Interviewer: How does an antibody cover exposed phenylalanines and leucines while also satisfying the acidic and polar groups among them? That is the problem at this site of strands, loops and helix on a DUF6894 domain-containing protein from Sphingomonas.

The target sequence is: MLRYFFYIRDGQTFVDLQGTELADIHAAKREAVQFAGHLLSDQPDTAWDGTKWVLRVTDANDLTLFSLTFFATDGAVNCH

The starting antibody Fv is: VH: EVQLVESGGGLIQPGGSLRLSCSASEFRISTNTMTWVRQAPGKGLEWVSIIYLGGSINYADSVKGRFSISRDDSRNTLYLQMNSLRAEDTAVYYCARLAYLIETEDVVIFDEIWGQGTMVTVSS VL: QSALTQPPSASGSPGQSVTISCTGTRSDFGDLEYVSWYQQHPGKAPKLIISEREYRASGVPARFSGSKSGNRASLTVSGLQTEDEADYYCSSYDSSSGLRVFGTGTKVTVL

Folding the sequences together gives this model.
């Protein structure tokens, strides 16, 4: 079991004080995707406010192990 | 206000089952680390179970295989299903949301929040 | 056996200081990680007051302070006041089990 910390940057930074005990990095990646899914489900308008979201996952020593980046992009608009 | 309210405690015979509920107000349980802690009468605190930000779960060894933590995002409610209850499970059960920070130019603290607790008595 | 041991009681007069220790007592218990301190008044839920990760709960005065070295942590309550009379618990991760644990608890009496 290792402890992983989850940080979300979207103009301000959510700081995970608690961490999560998980078996390995594959479990941490699944946890990150699930957490991101809950956030997007709870705040569906947030993706469209122009802010890039970065979910950064670290070990206990603040070493970044991986990141997820979320953003939404409008398609090309043909204005008349 | 931000608060947690537990319910579902009561008197039960050994071997019985109870489900505790913890309703959250003014925050989402689906995106917070939530936990159950118990305290036997006149005794100290014991971590029972935790559900993390992405839904991963840990249990104390004393309850593994008998207790199950879950959350219902649509009802914004945390549950503790307690099966095969024993006399040593007699305690006040608290739910809690663990603390986190939001960093901007300043640090904003979102305090750890506890409910008032619900009493479970396991007795013949 | 509890992984974290605290003295059962501590006392002081108003205005004095009280220090509560929290010690990892198992031989395989390493340095304490993510130490937190909880205050519990009679009949009330516990309240997190200080955590190692730069955290002080809202409304907790600076006269509450924590320190940690190796397998031992301490909570010091200076300028003791009657409302500080409560039970105090430390909590830490036990890295060998992967679980969070509470200390045995300390009853603080204000004389």
């Amino acid at each position: 079991m290792l402890r992983y910390f989850f940080y979300i940057r979207d103009g301000q930074t959510f700081v995970d004080l608690q961490g999560t005990e998980l078996a390995d990095i594959h479990a941490a990646k699944r946890e990150a995707v699930q957490f991101a899914g809950h956030l997007l489900s709870d705040q569906p308008d947030t993706a469209w406010d122009g802010t890039k979201w970065v979910l950064r996952v670290t070990d206990a020593n603040d070493l970044t192990l991986f990141s997820l980046t979320f953003f939404a992009t409008d398609g090309a608009v043909n204005c008349h | 206000e931000v608060q947690l309210v537990e319910s579902g405690g009561g008197l039960i015979q050994p071997g019985g089952s109870l489900r505790l509920s913890c309703s959250a107000s003014e925050f989402r349980i689906s995106t917070n680390t939530m936990t159950w802690v118990r305290q036997a009468p006149g005794k100290g605190l014991e971590w029972v179970s935790i559900i993390y930000l992405g839904g991963s779960i840990n249990y104390a060894d004393s309850v593994k295989g008998r207790f199950s933590i879950s959350r219902d995002d649509s009802r914004n409610t945390l549950y503790l299903q307690m099966n095969s209850l024993r006399a040593e499970d007699t305690a006040v059960y608290y739910c809690a949301r663990l603390a986190y920070l939001i960093e901007t130019e300043d640090v904003v603290i979102f305090d750890e929040i506890w409910g008032q607790g619900t009493m479970v008595t396991v007795s013949s | 056996q509890s992984a974290l041991t605290q003295p059962p009681s501590a006392s002081g007069s108003p205005g004095q200081s009280v220090t509560i220790s929290c010690t990892g007592t198992r031989s395989d218990f390493g340095d304490l990680e993510y130490v937190s301190w909880y205050q519990q008044h009679p009949g009330k839920a516990p309240k997190l007051i200080i955590s190692e990760r730069e955290y002080r709960a809202s409304g907790v005065p600076a006269r509450f302070s924590g320190s940690k070295s190796g397998n031992r942590a301490s909570l010091t309550v200076s300028g003791l006041q009657t409302e500080d009379e409560a039970d105090y618990y430390c909590s830490s991760y036990d890295s060998s089990s992967g679980l969070r644990v509470f200390g045995t608890g300390t009853k603080v009496t204000v004389l």

Designer: Every structure and every change in binding here is computed, not measured. Numbering runs sequentially along each chain.

Interviewer: Describe the change in predicted affinity from heavy-chain Gly54Arg.

Designer: It falls sharply. In CDR-H2, the backbones of Gly54, Gly55 and Ser56 all hydrogen-bond to target Glu31. With arginine, the antibody has no reliable modelled placement, so there are no new contacts to interpret.

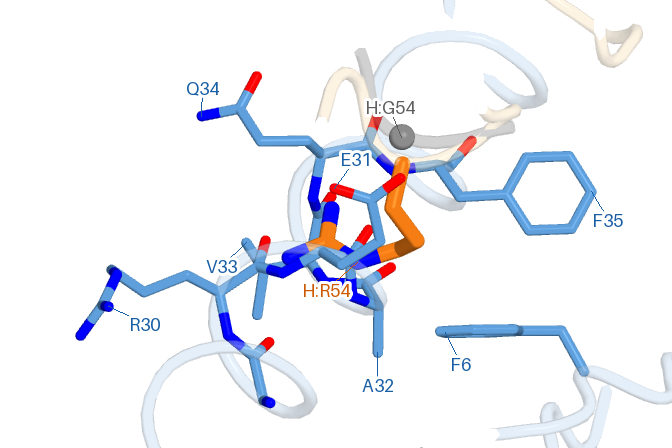
Heavy-chain Gly54Arg overlaid on the earlier pose near target Glu31 and Phe35, with the old residue gray, the new orange and the target's residues blue. Throughout, dashed lines are the polar contacts of just the one model drawn; the text follows the consensus of the predictions, so the two can differ.

Interviewer: Does heavy-chain Leu98Arg sacrifice binding strength?

Designer: No, predicted strength is preserved. Leu98 in CDR-H3 rests against target Gln18. Arginine keeps that contact, adding a salt bridge to target Asp16 and a hydrogen bond to the target's Gly19 backbone. The cost of stripping water from the charges may cancel the benefit. The parent sequence, meaning the best so far, stays unchanged.

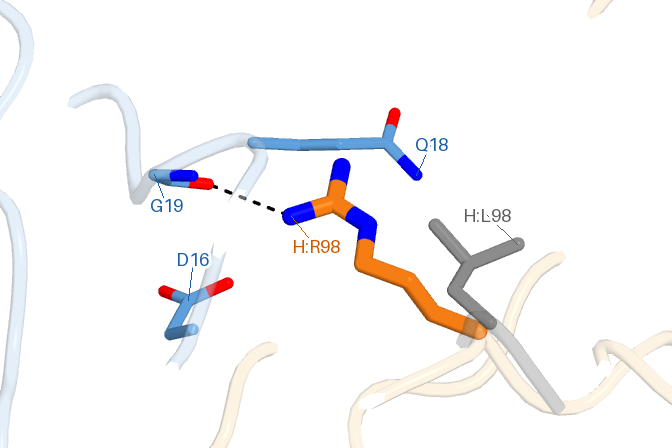
Heavy-chain Leu98Arg with target Asp16, Gln18 and Gly19.

Interviewer: Does heavy-chain Gly54Asn weaken or strengthen the association?

Designer: It greatly weakens the predicted association. Glycine's backbone bond to target Glu31 gives way to an uncertain pose. Asparagine is neutral, so arginine's charge cannot be the whole difficulty here.

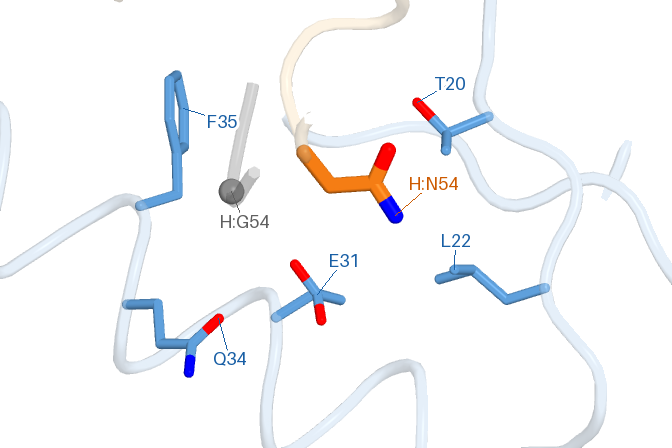
Heavy-chain Gly54Asn with target Thr20, Leu22 and Glu31.

Interviewer: What is the expected affinity change for heavy-chain Gly54Leu?

Designer: A large decrease, again with no dependable pose. A hydrophobic side chain fares as poorly as the polar ones, suggesting that the loop beside target Glu31 needs glycine's small size or unusual backbone angles.

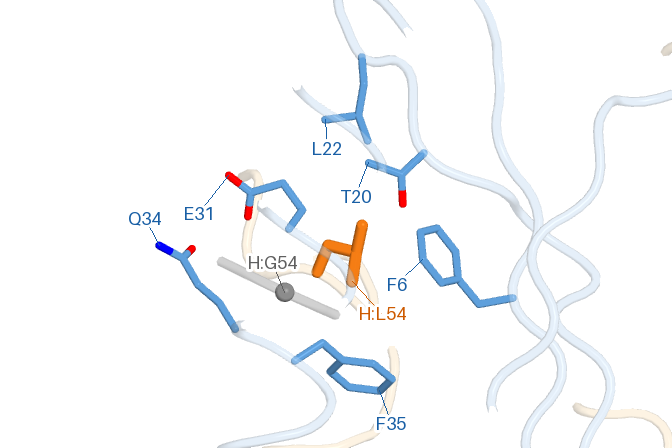
Heavy-chain Gly54Leu with target Phe6, Glu31 and Phe35.

Interviewer: Does heavy-chain Tyr100Trp outperform the parent sequence?

Designer: No, predicted binding is on par. Tyr100 in CDR-H3 lies against target Phe14. Tryptophan also reaches target Val15, Asp16 and Phe35, but heavy-chain Leu53 loses its own contact with that Phe14. The larger ring may simply redistribute the packing, and tyrosine stays.

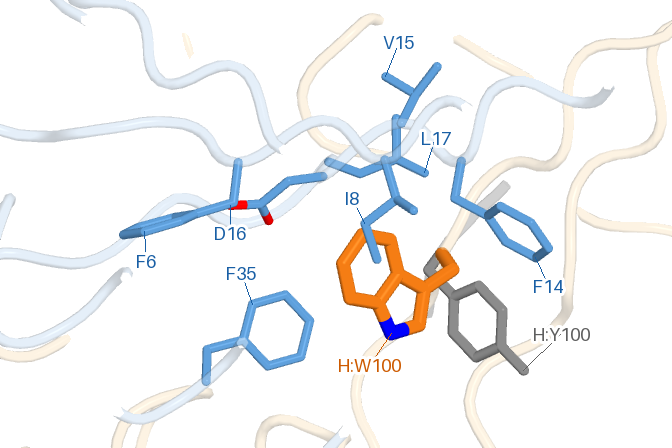
Heavy-chain Tyr100Trp with target Phe14, Val15, Asp16 and Phe35.

Interviewer: What happens to predicted affinity with heavy-chain Gly55Pro?

Designer: It falls. Proline touches target Glu31 and Gln34, but lacks the amide hydrogen to keep glycine's bond to Glu31, a likely cause of the decline. Heavy-chain Leu53 gains a backbone bond to target His38 while leaving target Phe14, and heavy-chain Arg28 stops packing against target Asp42.

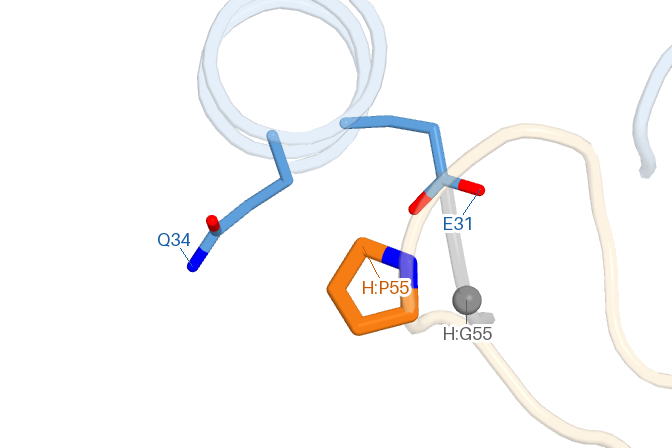
Heavy-chain Gly55Pro with target Glu31 and Gln34.

Interviewer: Does heavy-chain Gly54Tyr cost binding strength?

Designer: Yes, a great deal of predicted strength is lost. Where glycine bonds to target Glu31, tyrosine leaves the placement unresolved. Charged, polar, aliphatic and aromatic replacements all behave alike, which points to loop geometry.

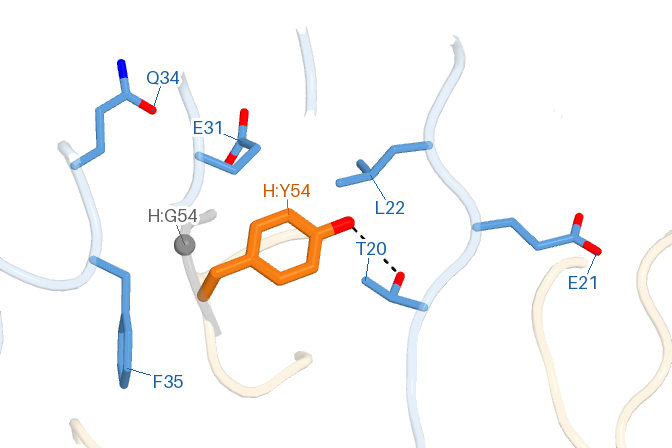
Heavy-chain Gly54Tyr with target Leu22, Glu31 and Phe35.

Interviewer: Does light-chain Glu54Leu weaken or strengthen the modelled association?

Designer: It does neither. This CDR-L2 position makes no lasting target contact with either residue, though other contacts shift. Light-chain Leu32 meets target Phe5, light-chain Glu52 pairs with target Arg3, and light-chain Arg53 bonds to the target's Asp16 backbone. Meanwhile light-chain Tyr34 leaves target Arg3 and Phe5, and light-chain Arg100 loses its bond to target Gln18. The exchanges seem to balance, and the swap is not kept.

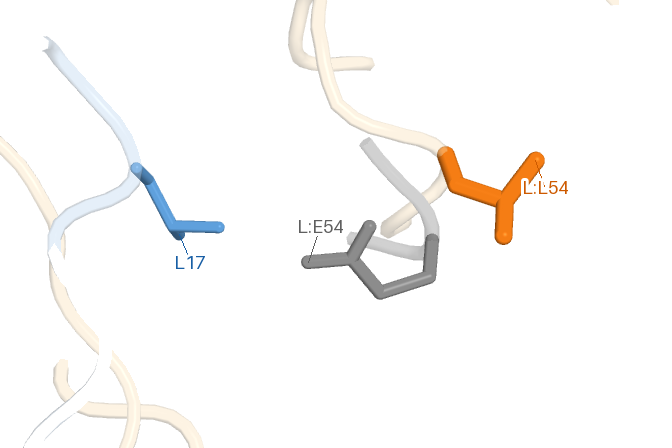
Light-chain Glu54Leu with target Leu17.

Interviewer: What affinity change is expected for heavy-chain Ile102Met?

Designer: None to speak of. Both side chains sit against target Gln12 and Phe14, so either hydrophobic shape appears to serve. Heavy-chain Arg28 loses its salt bridge to target Asp42 without evident cost. Isoleucine remains.

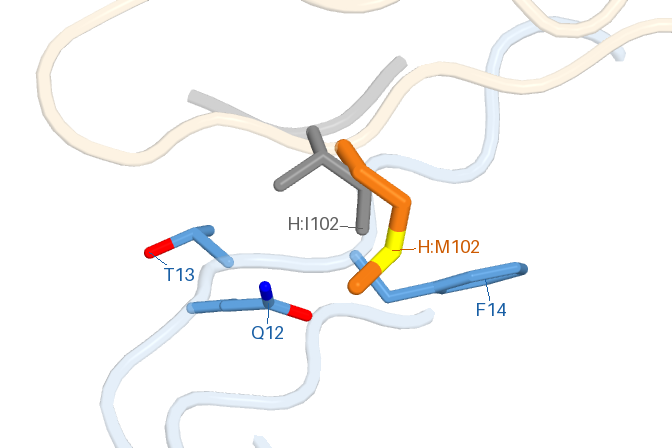
Heavy-chain Ile102Met with target Gln12, Thr13 and Phe14.

Interviewer: Is it fair to say that heavy-chain Thr104Ser outperforms the parent sequence?

Designer: Yes, it is predicted to bind better. Threonine in CDR-H3 leans on target Gln12, whereas serine, a methyl group smaller, only grazes it. Elsewhere, light-chain Tyr93 gains a hydrogen bond to target Glu21. The local contacts do not explain the gain, but Ser104 joins the parent sequence.

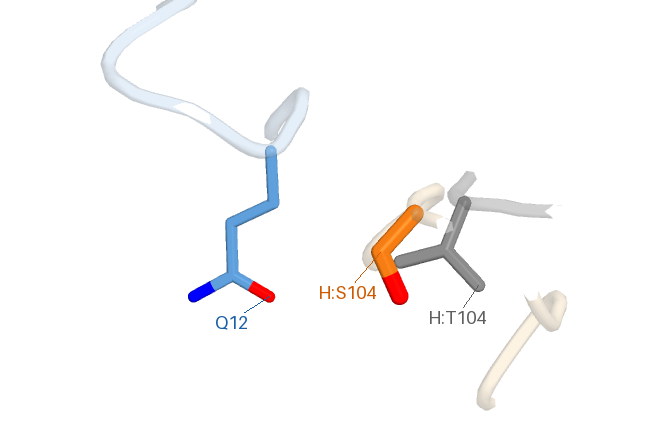
Heavy-chain Thr104Ser with target Gln12.

Interviewer: How does predicted affinity respond to light-chain Gly98Asp?

Designer: It drops steeply. Glycine in CDR-L3 skims target Glu21, while aspartate lies against target Met1. Heavy-chain Asn58 gains a bond to the target's Glu21 backbone, light-chain Tyr34 meets target Ala60, and light-chain Glu52 pairs with target Arg3. However, heavy-chain Ala99 loses its backbone hydrogen bond to target Gln18. That loss, or placing an acid near target Glu21, may outweigh the additions.

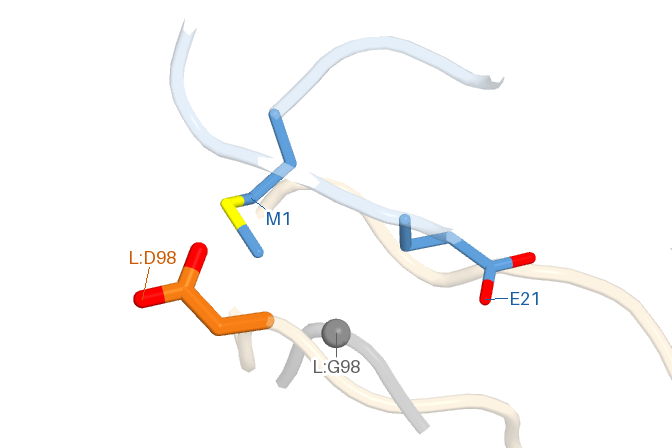
Light-chain Gly98Asp with target Met1 and Glu21.

Interviewer: Does heavy-chain Tyr100Leu sacrifice strength?

Designer: Yes, predicted binding is far weaker. Leucine still touches target Phe14, but the bond from heavy-chain Ala99 to target Gln18 disappears in this step too. Since tryptophan is tolerated, a broad aromatic ring may be what holds this stretch of CDR-H3 in position.

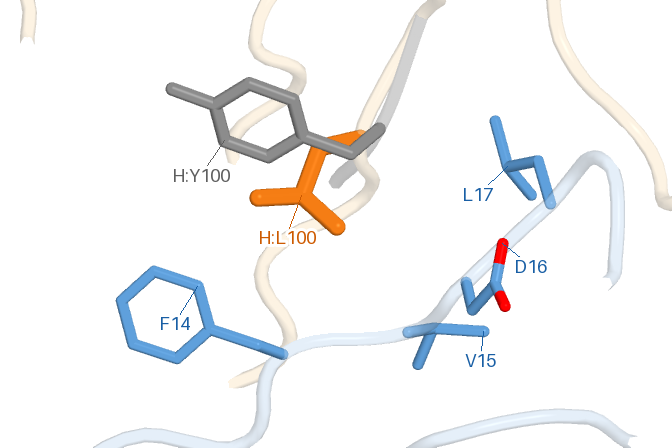
Heavy-chain Tyr100Leu with target Phe14, Val15, Asp16 and Leu17.

Interviewer: Does heavy-chain Tyr52His loosen or tighten the association?

Designer: It tightens the predicted association, and His52 is carried forward. Both rings rest on target Thr20, so the contacts offer no clear explanation. The smaller ring may fit more comfortably beside the CDR-H2 turn.

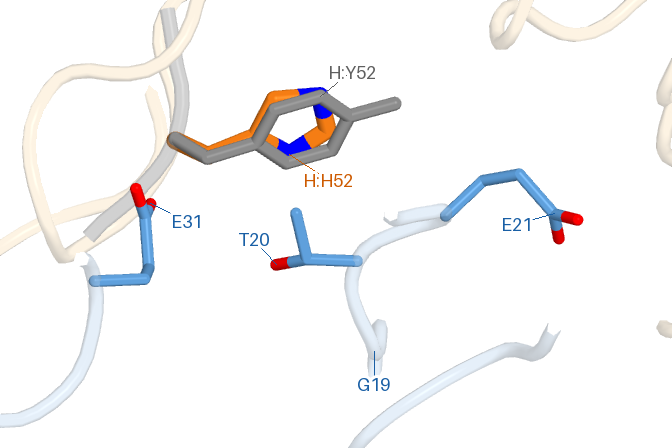
Heavy-chain Tyr52His with target Gly19, Thr20, Glu21 and Glu31.

Interviewer: What is the expected affinity change for heavy-chain Thr33Tyr?

Designer: An increase. Threonine in CDR-H1 scarcely reaches target Gln18. Tyrosine lies along target Asp16, Gln18 and Gly19, and hydrogen-bonds to the target's Asp16, Thr20 and Gly19 backbone. Heavy-chain Leu53 also trades target Asp16 for target Phe6, a more natural partner for leucine. The ring probably fills unused space while bringing its hydroxyl to polar partners. This swap enters the parent sequence.

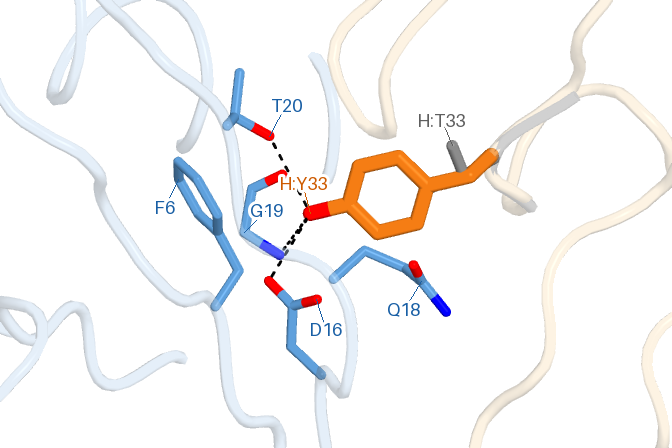
Heavy-chain Thr33Tyr with target Asp16, Gln18, Gly19 and Thr20.

Interviewer: Does light-chain Tyr93Arg outperform that parent sequence?

Designer: No, predicted performance is level. Tyrosine in CDR-L3 contacts and hydrogen-bonds to both target Arg3 and Glu21. Arginine keeps only the packing against Arg3 and brings two positive charges together. The contacts do not explain why this costs nothing, and tyrosine stays.

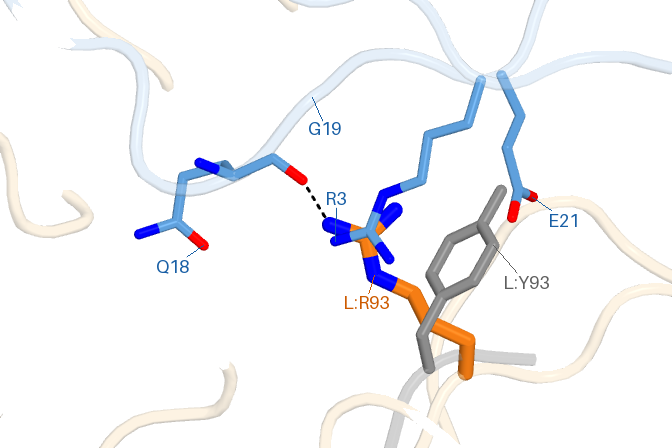
Light-chain Tyr93Arg with target Arg3 and Glu21.

Interviewer: Describe the change in predicted affinity from light-chain Arg100Lys.

Designer: It holds steady. In the current parent sequence, arginine only brushes target Gln18, whereas lysine hydrogen-bonds to it. Light-chain Glu52 gains a salt bridge to target Arg3, while light-chain Tyr34 loses target Arg3 and Phe5. It looks like an even trade, and arginine is retained.

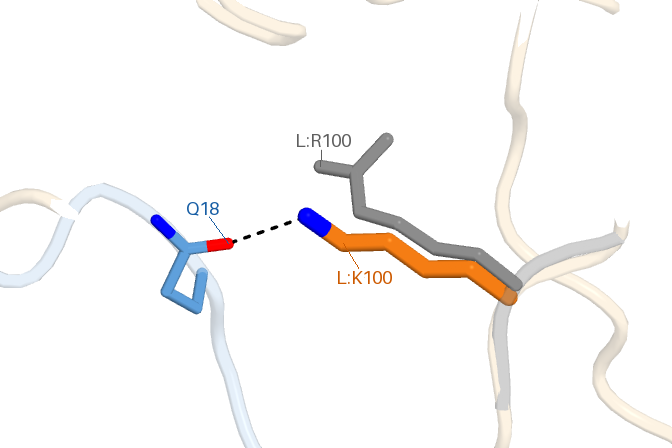
Light-chain Arg100Lys with target Gln18.

Interviewer: Which design comes out best overall?

Designer: The one carrying heavy-chain Thr104Ser, Tyr52His and Thr33Tyr. It is predicted to bind far better than the start, with a confidently modelled interface.

Its sequence is: VH: EVQLVESGGGLIQPGGSLRLSCSASEFRISTNYMTWVRQAPGKGLEWVSIIHLGGSINYADSVKGRFSISRDDSRNTLYLQMNSLRAEDTAVYYCARLAYLIESEDVVIFDEIWGQGTMVTVSS VL: QSALTQPPSASGSPGQSVTISCTGTRSDFGDLEYVSWYQQHPGKAPKLIISEREYRASGVPARFSGSKSGNRASLTVSGLQTEDEADYYCSSYDSSSGLRVFGTGTKVTVL

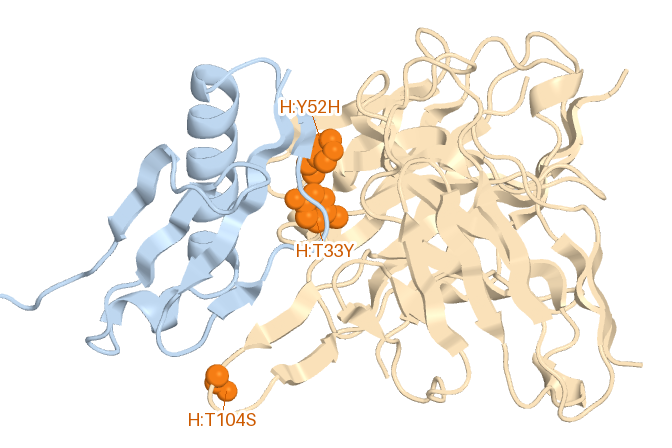
The final complex, with the target pale blue, the binder pale orange and heavy-chain Tyr33, His52 and Ser104 as orange spheres.

Interviewer: What does this target want from a binder?

Designer: The predictions favor backbone hydrogen bonds supported by hydrophobic packing. Heavy-chain Gly54, Gly55 and Ser56 hold target Glu31, while heavy-chain Ala99, Leu101 and Glu103 bond through their backbones to target Gln18, Val15 and Thr13, respectively. Target Phe14 is covered by heavy-chain Leu53, an aromatic ring at heavy-chain position 100, and isoleucine or methionine at 102.

They also favor heavy-chain tyrosine at 33 to reach the target's polar loop, histidine at 52 and the small serine at 104. Heavy-chain Arg28, Ser30, Thr31 and Arg71 meet the target helix around His38 and Asp42. Light-chain Tyr34, Arg53, Tyr55 and Tyr93 cover the patch around target Arg3, Phe5 and Leu17, where contacts appear more interchangeable.

The predictions argue against larger side chains at heavy-chain 54, proline at heavy-chain 55, leucine at heavy-chain 100 and aspartate at light-chain 98. Extra contacts alone do not ensure better predicted binding, so each should be weighed against what it displaces.